# Substitutions in an antibody Fv against ketopantoate hydroxymethyltransferase

Target, ketopantoate hydroxymethyltransferase from Bacillota (possibly one domain of it): MIPITFLEDVADYVDGRITKVVLNGYYEITDFDVKQVREGIINMEYKVHNGAVPLITLIELRDSSNNVISSNNVYVPITTDTIITQTIRVKEG

Starting Fv, numbered sequentially along each chain: VH: QVQLVESGGGVVQPGRSLRLSCAASGFTFSSYTMHWVRQAPGKGLEWVALIYLNPSNKYYADSVKGRFTISRDNSKNTVYLQVNTLRAEDTALYYCARFDGVKSGDKKVALDYWGQGTLVTVSS VL: QSVLTQPPSVSAAPGQMVTISCSGSSSLFAFPFVSWYQHLPGTAPKLLIYDNNKRLSGIPDRFSGSKSGTSVTLGITGLQTGDEADYYCGTQDLINNSWVFGGGTKLTVL

In silico complex, binder last:
């Protein structure tokens, strides 16, 4: 059993490692509107402007060395300026 | 200097298998999506497969789906193509290529470096 | 079905100009990043143009690209005999999570 204070420290570490979002393998976003840890949950919010990509099929969270921290296949058409909200919960096993 | 060197081609009978390898050097291999592209004799370039930075995220052309498996070993800077259940139409020169999609401000979204290819011949 | 269509061949004399078209469906070109490749026999394919009209560093300015609607064009001016090659357009197909090449165009310099 891992103490909850340590799970919160792990969440802080993961949050510190995430420095960018990469859409579809090529479109990079480094400017987050929200990026914070609360109660062991990493909350992220960022904007995809209309015209940046017409369809999102892959969202990666990466560190500054381009290591992939999280990878999700999605299907999100972008027809207007769109706010993407992501959460990551650190939990035991 | 970016280098991609394919190997593992040869002459095989229909229904057999080969494992193609592409050894990469001169760049941070783990930061790039990798592709396999083939060219049959007298034909054009045909995209075969891709593998993203996360090795579990991979996609195939319909013509090879279910028979070919792409994989990568980032510790060895190598991308692989396992070619199973080979058919005469799989005879081709197989290239590996690097996808340059994530660069600071300059999004090429292109296959910017290619190897010289490895030849697979499927004949009885 | 993701298809990029190119003329099978084009030809012109040394010093002249040629254009090579590449066209596809509107859904394919909703993702507007087309690249052009030169393939000389016995060599690896070579990236010339990316992002429809941007020349890779080291590519002569007599190679150019343009995009209009669902069609992109490679232009080659001041043709040289060394330009004889196969030329391919390519693009990412986001809907099918794949890559697509055109059928290729053989350039002959007469």
């Amino acid at each position: 059993m891992i103490p909850i204070t340590f799970l919160e420290d792990v969440a802080d570490y993961v949050d510190g490692r995430i420095t960018k979002v990469v859409l579809n393998g090529y479109y990079e976003i480094t400017d987050f509107d929200v990026k914070q840890v609360r109660e062991g949950i990493i909350n992220m919010e960022y904007k995809v402007h209309n015209g940046a990509v017409p369809l999102i099929t892959l969202i990666e969270l990466r560190d500054s060395s381009n290591n992939v921290i999280s990878s999700n296949n999605v299907y999100v058409p972008i027809t207007t300026d769109t706010i993407i909200t992501q959460t990551i919960r650190v939990k035991e096993g | 200097q970016v280098q991609l060197v394919e190997s593992g081609g040869g002459v095989v009978q229909p229904g057999r298998s080969l494992r193609l390898s592409c050894a990469a050097s001169g760049f941070t291999f783990s930061s790039y999506t990798m592709h396999w592209v083939r060219q049959a004799p007298g034909k054009g370039l045909e995209w075969v497969a891709l593998i993203y930075l996360n090795p579990s995220n991979k996609y195939y052309a319909d013509s090879v789906k279910g028979r070919f498996t792409i994989s990568r070993d980032n510790s060895k800077n190598t991308v692989y193509l396992q070619v199973n259940t080979l058919r005469a139409e799989d005879t081709a020169l197989y290239y590996c290529a690097r996808f340059d999609g994530v660069k600071s401000g300059d999004k090429k979204v292109a296959l910017d470096y290619w190897g010289q290819g490895t030849l697979v011949t499927v004949s009885s | 079905q993701s298809v990029l269509t190119q003329p099978p061949s084009v030809s012109a004399a040394p010093g002249q100009m040629v254009t090579i078209s590449c066209s596809g469906s509107s859904s394919l070109f909703a993702f507007p990043f087309v690249s052009w490749y030169q393939h000389l026999p016995g060599t690896a394919p070579k990236l010339l143009i990316y992002d429809n009209n941007k020349r890779l560093s080291g590519i002569p300015d007599r190679f150019s690209g343009s995009k209009s609607g669902t069609s992109v064009t490679l232009g080659i001016t001041g043709l040289q005999t060394g330009d004889e090659a196969d030329y391919y357009c390519g693009t990412q197909d986001l809907i099918n999570n794949s890559w697509v090449f055109g059928g290729g165009t053989k350039l002959t310099v007469l």

All structures and binding outcomes here were computed, with no experimental measurements behind them.

## Trial 1: heavy L53N and light Q92M

In the starting design, the first baseline, heavy Leu53 in CDR-H2 lay against target Val68. Light Gln92 in CDR-L3 hydrogen-bonded to the backbone of target Asn24 and touched Tyr26. Due to L53N and Q92M, the predicted interaction was severely undermined.

No reliable pose emerged. Losing either a hydrophobic contact or a hydrogen bond could have been responsible.

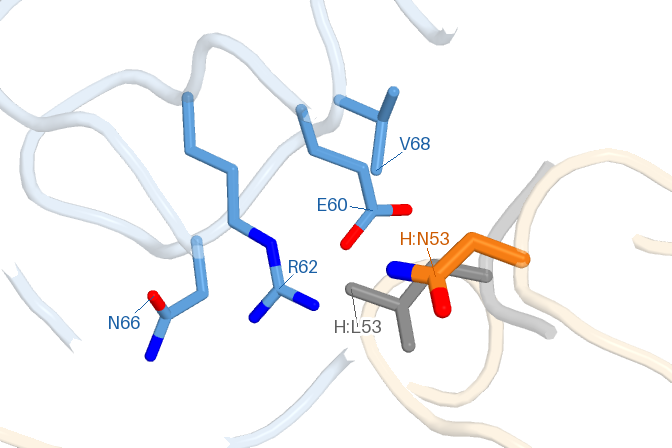
Heavy L53N near target Arg62 and Val68, with the old side chain gray, the new one orange and target residues blue. In every panel, a dashed line is a polar contact in that particular model; some don't hold up in repeat predictions, and the text doesn't count them.

## Trial 2: heavy N57Y

Heavy Asn57 in CDR-H2 formed a hydrogen bond with Asn73 on a target strand. Within the binder, the N57Y change sharply decreased its predicted affinity for the target.

The complex could not be modelled with confidence. A bulky ring probably could not reproduce the short amide's bonding geometry.

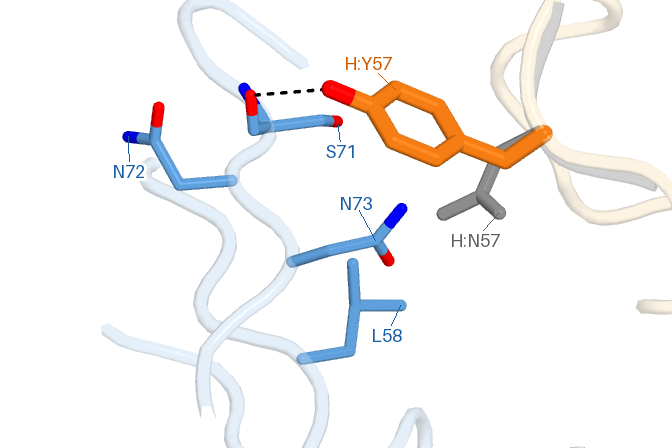
Heavy N57Y beside target Leu58, Ser71 and Asn73.

## Trial 3: heavy N57D and Y59Q

Heavy Asn57 and Tyr59 both hydrogen-bonded to target Asn73. Flag on N57D with Y59Q: possible large affinity loss, by prediction.

The pose was again uncertain. Aspartate keeps asparagine's shape but adds charge and lacks its hydrogen-bond donor. That may have mattered, although glutamine's share was unknown.

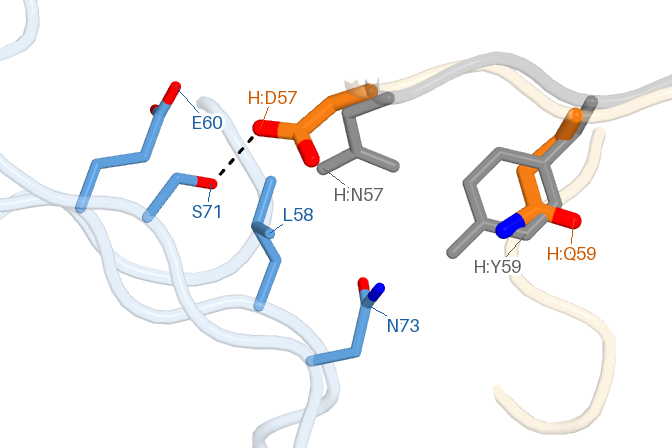
Heavy N57D and Y59Q with target Leu58, Glu60, Ser71 and Asn73.

## Trial 4: heavy V102S and light F33I

Heavy Val102 in CDR-H3 rested on target Val22, Tyr26 and Glu28, and light Phe33 in CDR-L1 also met Tyr26. Carrying V102S and F33I, the binder was predicted to attach much less firmly.

No dependable placement was found. Both substitutions removed nonpolar surface around the target's Tyr26, plausibly leaving its ring poorly covered.

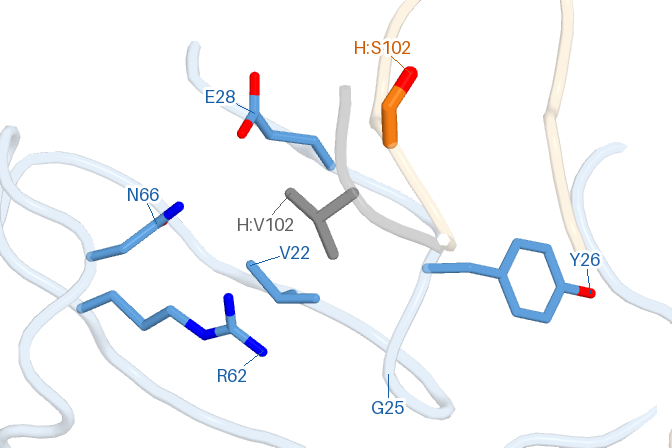
Heavy V102S, laid onto the earlier design's pose, near target Val22, Tyr26 and Glu28.

## Trial 5: heavy Y59H and light N97H

Heavy Tyr59 hydrogen-bonded to target Asn73, and light Asn97 in CDR-L3 to Thr57 in a target loop. Due to Y59H and N97H, the modelled interaction was greatly reinforced, and both entered the baseline.

Heavy His59 only grazed Asn73, while light His97 lay against Thr57 and bonded to its backbone. The backbone of light Leu94 also gained a bond to Thr57, and light Ile95 reached target Leu55. Histidine offers both a flat face and hydrogen bonding, which may have seated CDR-L3 better, but neither substitution was tested alone.

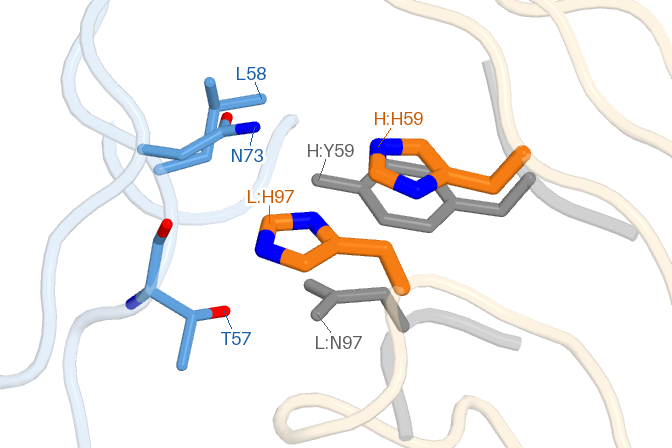
Light N97H and heavy Y59H around target Thr57, Leu58 and Asn73.

## Trial 6: light F31V and P32I

In CDR-L1, light Phe31 touched Pro54 in a target loop, while light Pro32 had no lasting contact. Within the binder, the F31V and P32I changes increased its predicted affinity, and both were carried forward.

Val31 made no steady contact, and Ile32 took over against Pro54. Removing the binder's proline may have let the loop present a hydrophobic side chain more comfortably, though the contact swap alone did not explain the gain.

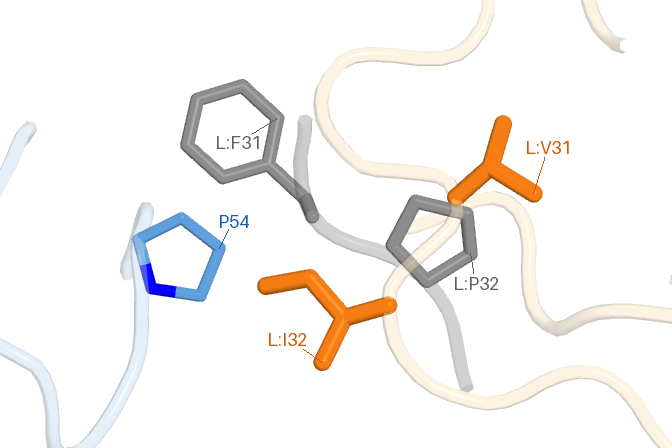
Light F31V and P32I near target Pro54, with the old binder laid onto the new pose.

## Trial 7: light F33M and H97S

Light Phe33 contacted target Tyr26. Light His97 bonded to the backbone of target Thr57 and touched both Thr57 and Asn73. Flag on F33M with H97S: possible steep drop in computed affinity. The baseline stood.

Met33 still met Tyr26, but Ser97 scarcely reached Thr57. Light Leu94 gained target Pro54 while losing its bond to Thr57, and heavy Leu53 lost a contact it had acquired with target Arg62. The loosened hold on Thr57 made serine the likelier cause.

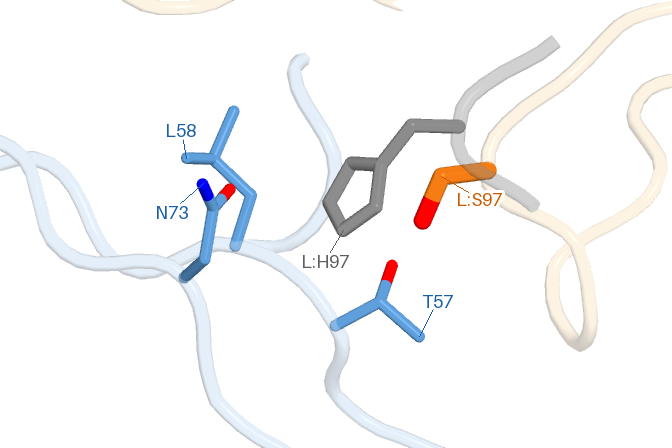
Light H97S beside target Thr57, Leu58 and Asn73.

## Trial 8: light F33S and Q92M

Light Phe33 and Gln92 both touched target Tyr26, and Gln92 bonded to the backbone of target Asn24. Carrying F33S and Q92M, the binder was expected to attach with about equal firmness, so the baseline was kept.

Ser33 fell out of contact, Met92 touched Tyr26 without the bond, and light His97 left target Asn73. New contacts may have compensated: heavy Phe99 met Tyr26, heavy Ser31 met target Asn66, and heavy Lys107 bonded to the backbone of target Ala52. This tolerance cast suspicion on the heavy-chain substitutions in trials 1 and 4, although the baseline had since changed.

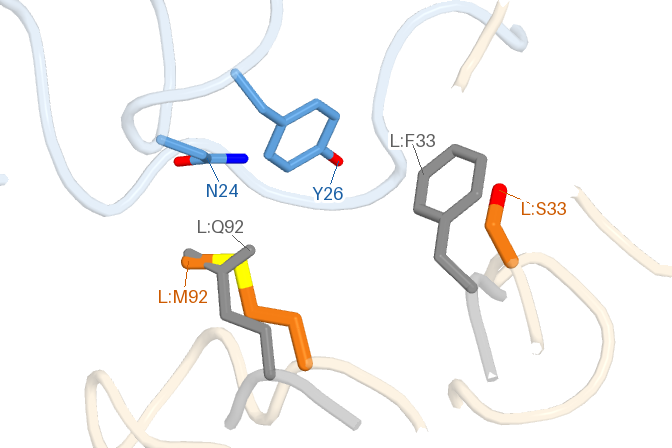
Light Q92M and F33S with target Asn24 and Tyr26.

## Trial 9: heavy N54M

Heavy Asn54 in CDR-H2 rested against target Ser71. Due to N54M, the predicted interaction was reinforced, and this variant became the baseline.

Met54 stretched across target Val68, Ser70 and Ser71, and heavy Asn57 gained a hydrogen bond to Ser71. The longer, flexible, nonpolar side chain probably covered this surface better while helping to position its neighbor.

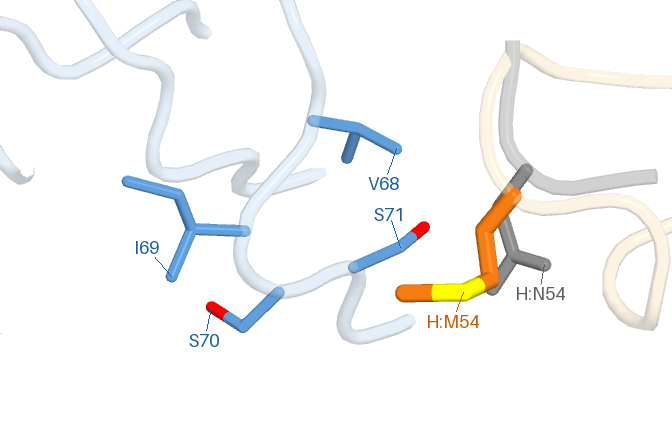
Heavy N54M along target Val68, Ile69, Ser70 and Ser71.

## Trial 10: heavy Y52P and light L94V

Heavy Tyr52 in CDR-H2 leaned on Leu58 in a target strand. Light Leu94 touched target Asn24 and bonded through its backbone to Thr57. Within the binder, the Y52P and L94V changes greatly decreased its modelled affinity.

Val94 kept those contacts, but Pro52 lost Leu58. Heavy Met54, Asn57 and Phe99 parted from target Ser70, Asn73 and Gly25, respectively, although heavy Lys107 reached target Tyr27. Proline may have distorted CDR-H2 besides removing the aromatic ring.

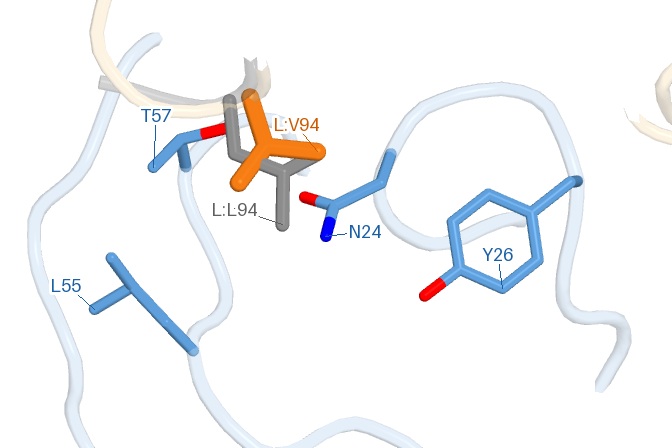
Light L94V among target Asn24, Tyr26, Leu55 and Thr57.

## Trial 11: light Q92P and H97S

Light Gln92 bonded to the backbone of target Asn24, and light His97 engaged target Thr57 and Asn73. Flag on Q92P with H97S: possible major loss of predicted affinity.

Pro92 made no persistent contact. Ser97 hydrogen-bonded to Thr57 but lacked histidine's packing, and heavy Leu53 and Met54 slipped from target Arg62 and Ser70. With trial 7, this suggested that the ring mattered, though proline could also have strained CDR-L3.

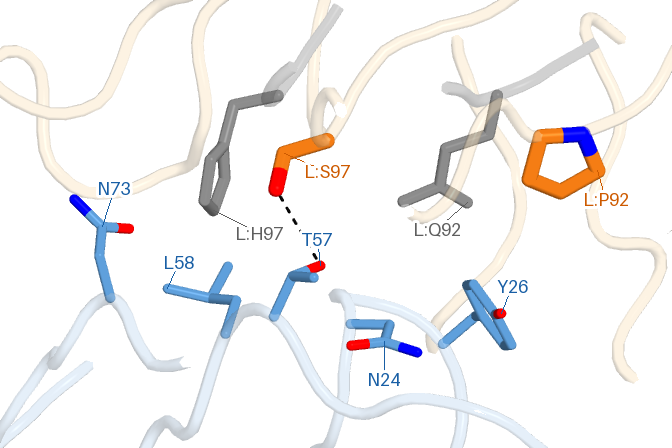
Light H97S and Q92P with target Asn24, Tyr26, Thr57 and Asn73.

## Trial 12: light F33Y

Light Phe33 sat against target Tyr26. Carrying F33Y, the binder was predicted to attach about as firmly as before, and the substitution was not kept.

Tyr33 preserved the ring contact. Its added hydroxyl apparently found no partner and caused no clash.

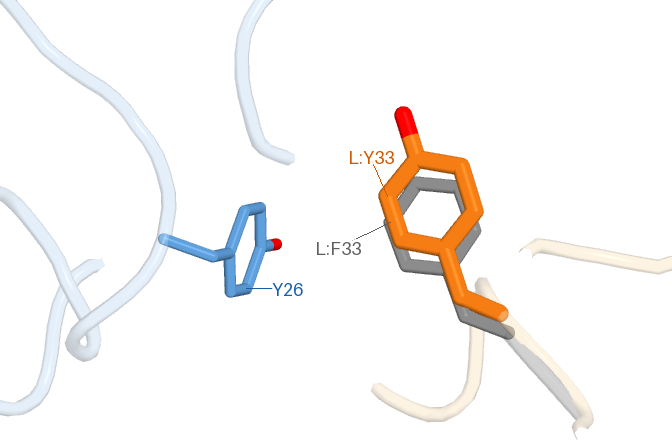
Light F33Y against target Tyr26.

## Trial 13: heavy L53W and light H97T

Heavy Leu53 touched target Arg62 and Val68, while light His97 held target Thr57 and Asn73. Due to L53W and H97T, the computed interaction was badly undermined.

No trustworthy pose resulted. Tryptophan may have crowded one site while threonine underfilled the other, but their effects could not be separated.

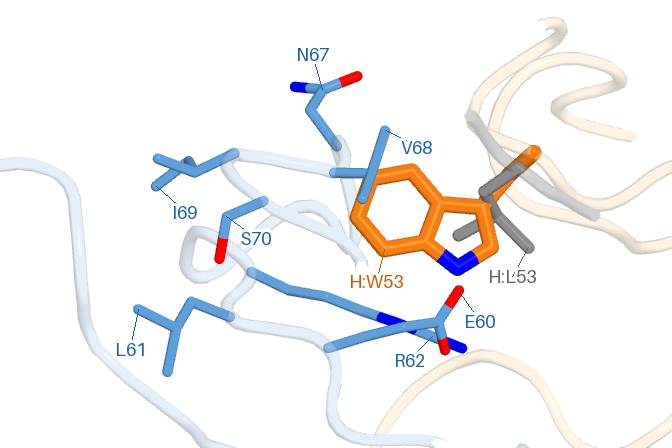
Heavy L53W, laid onto the earlier design's pose, near target Glu60, Arg62 and Val68.

## Trial 14: heavy Y52G and light Q92N

Heavy Tyr52 covered target Leu58, and light Gln92 bonded to the backbone of target Asn24. Within the binder, the Y52G and Q92N changes strongly decreased its expected affinity.

Gly52 lost Leu58, and the shorter Asn92 missed the bond and only brushed target Tyr26. Heavy Leu53, Met54 and Asn57 also lost contacts, suggesting that Tyr52 had supported CDR-H2 as a whole.

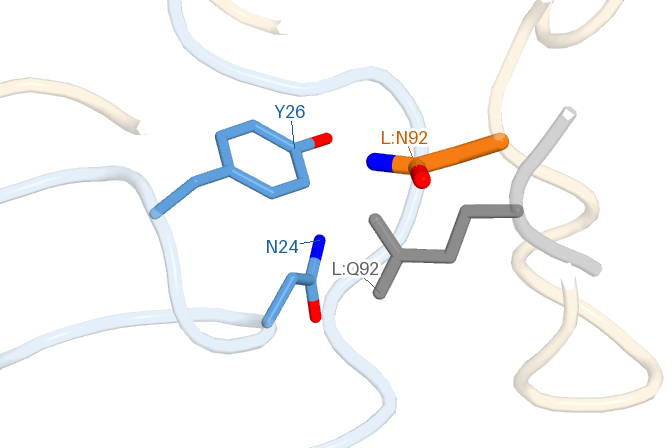
Light Q92N near target Asn24 and Tyr26.

## Trial 15: heavy Y52W

Heavy Tyr52 had target Leu58 as its partner. Flag on Y52W: possible affinity loss, as modelled.

Trp52 kept Leu58 and added target Gly25, but light His97 lost its bond to the backbone of target Thr57. The larger ring may have shifted the interface, so that added contact came at a cost on the other chain.

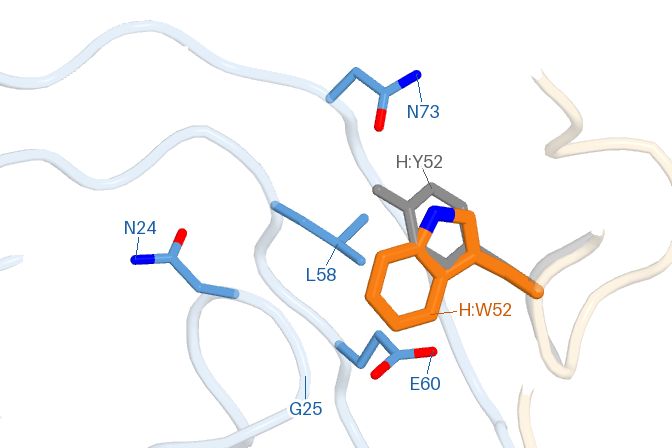
Heavy Y52W near target Gly25, Leu58 and Asn73.

## Trial 16: heavy L53W and light F29E

Heavy Leu53 contacted target Arg62 and Val68, and light Phe29 in CDR-L1 lay over target Pro54 and Leu55. Carrying L53W and F29E, the binder was predicted to attach far less firmly.

Trp53 spread from target Val68 to Ser71, and heavy Met54 lost its hold on that stretch. Glu29 made no stable contact. Competition between neighbors and a charge facing a hydrophobic patch were both plausible causes.

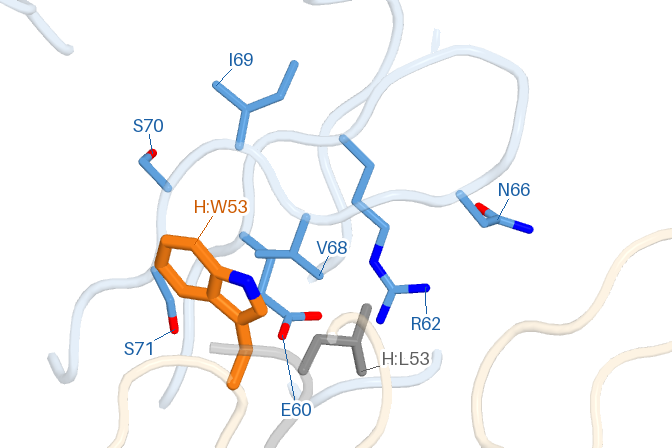
Heavy L53W along target Val68, Ile69, Ser70 and Ser71.

## Trial 17: heavy Y52I and light L94I

Heavy Tyr52 met target Leu58, while light Leu94 touched target Asn24 and made a backbone bond to Thr57. Due to Y52I and L94I, the predicted interaction was greatly undermined.

Both isoleucines kept these contacts, and Ile94 added target Leu55. However, heavy Asn57 lost its bond to target Ser71, light His97 lost its bond to Thr57, and heavy Phe99 left target Gly25. Branching near the backbone at either position may have disturbed the surrounding fit.

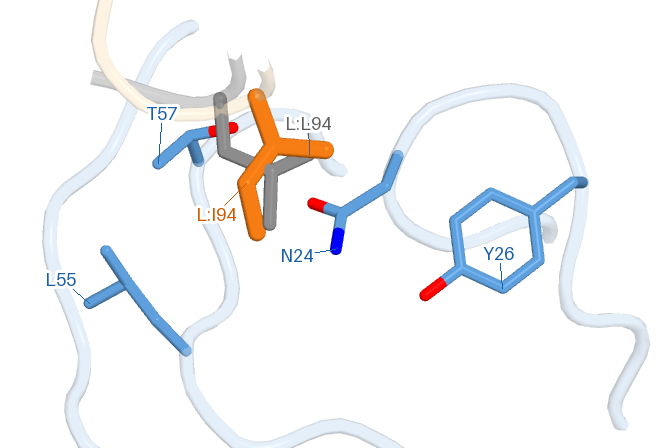
Light L94I with target Asn24, Tyr26, Leu55 and Thr57.

## Trial 18: heavy L53D and G101A

Heavy Leu53 rested on target Arg62 and Val68, and heavy Gly101 in CDR-H3 lightly touched target Gly25 and Tyr26. Within the binder, the L53D and G101A changes sharply decreased its predicted affinity.

The pose could not be established. Aspartate might have paired with Arg62, but it removed a hydrophobic contact and put negative charge near target Glu60. Alanine may also have crowded or stiffened CDR-H3.

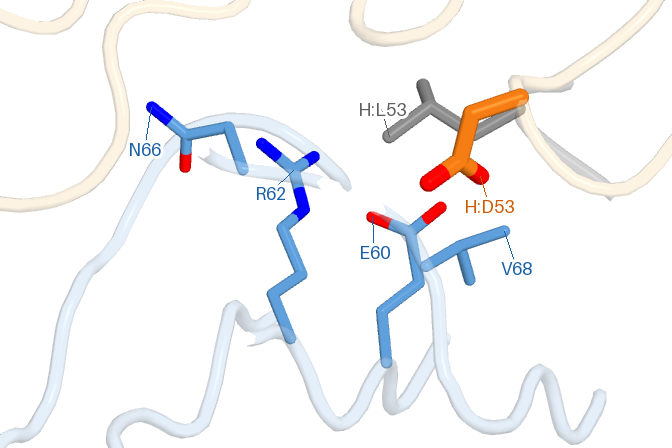
Heavy L53D, laid onto the earlier design's pose, near target Glu60, Arg62 and Val68.

## The final design

The best design came from trial 9 and combined heavy N54M and Y59H with light F31V, P32I and N97H. It had a confidently modelled interface and was predicted to bind far better than the start.

Final sequence: VH: QVQLVESGGGVVQPGRSLRLSCAASGFTFSSYTMHWVRQAPGKGLEWVALIYLMPSNKHYADSVKGRFTISRDNSKNTVYLQVNTLRAEDTALYYCARFDGVKSGDKKVALDYWGQGTLVTVSS VL: QSVLTQPPSVSAAPGQMVTISCSGSSSLFAVIFVSWYQHLPGTAPKLLIYDNNKRLSGIPDRFSGSKSGTSVTLGITGLQTGDEADYYCGTQDLINHSWVFGGGTKLTVL

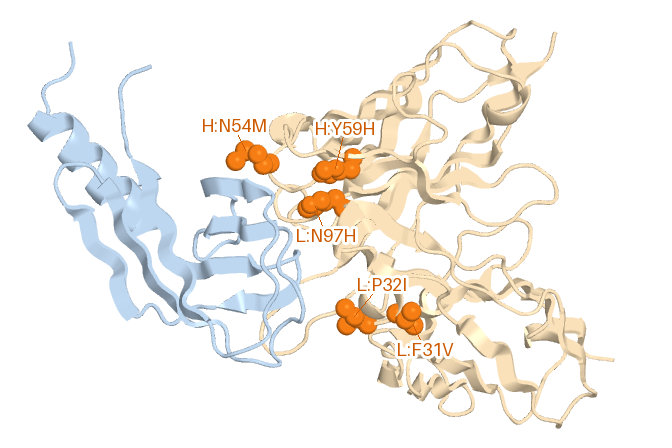
The whole final complex, with the target pale blue, the binder pale orange and side chains that differ from the start as orange spheres.

## What this target wants from a binder

In CDR-H2, the predictions favored tyrosine at heavy 52 over target Leu58, a flexible methionine at heavy 54 along Val68, Ser70 and Ser71, and a small neutral amide at heavy 57 bonding to Ser71 and Asn73. Leucine at heavy 53 appeared to suit target Arg62 and Val68, though it was never replaced alone.

Around target Thr57, they favored histidine at light 97, supported by the backbone of light Leu94. The target's Pro54 and Leu55 were met by hydrophobic side chains, notably light Phe29 and Ile95. Target Tyr26 was surrounded by heavy Val102, Lys107 and Val109 and light Phe33, with light Gln92 bonding to nearby Asn24. Light 33 and 92 showed some tolerance.

The predictions disfavored extra bulk at heavy 52 and 57. Less certainly, since the substitutions came in pairs, they disfavored smaller residues at heavy 52, polar or oversized ones at heavy 53, serine at heavy 102, serine or threonine at light 97, and negative charge at light 29. Added contacts tended to be unhelpful when they came at the expense of the binder's existing packing or hydrogen bonds.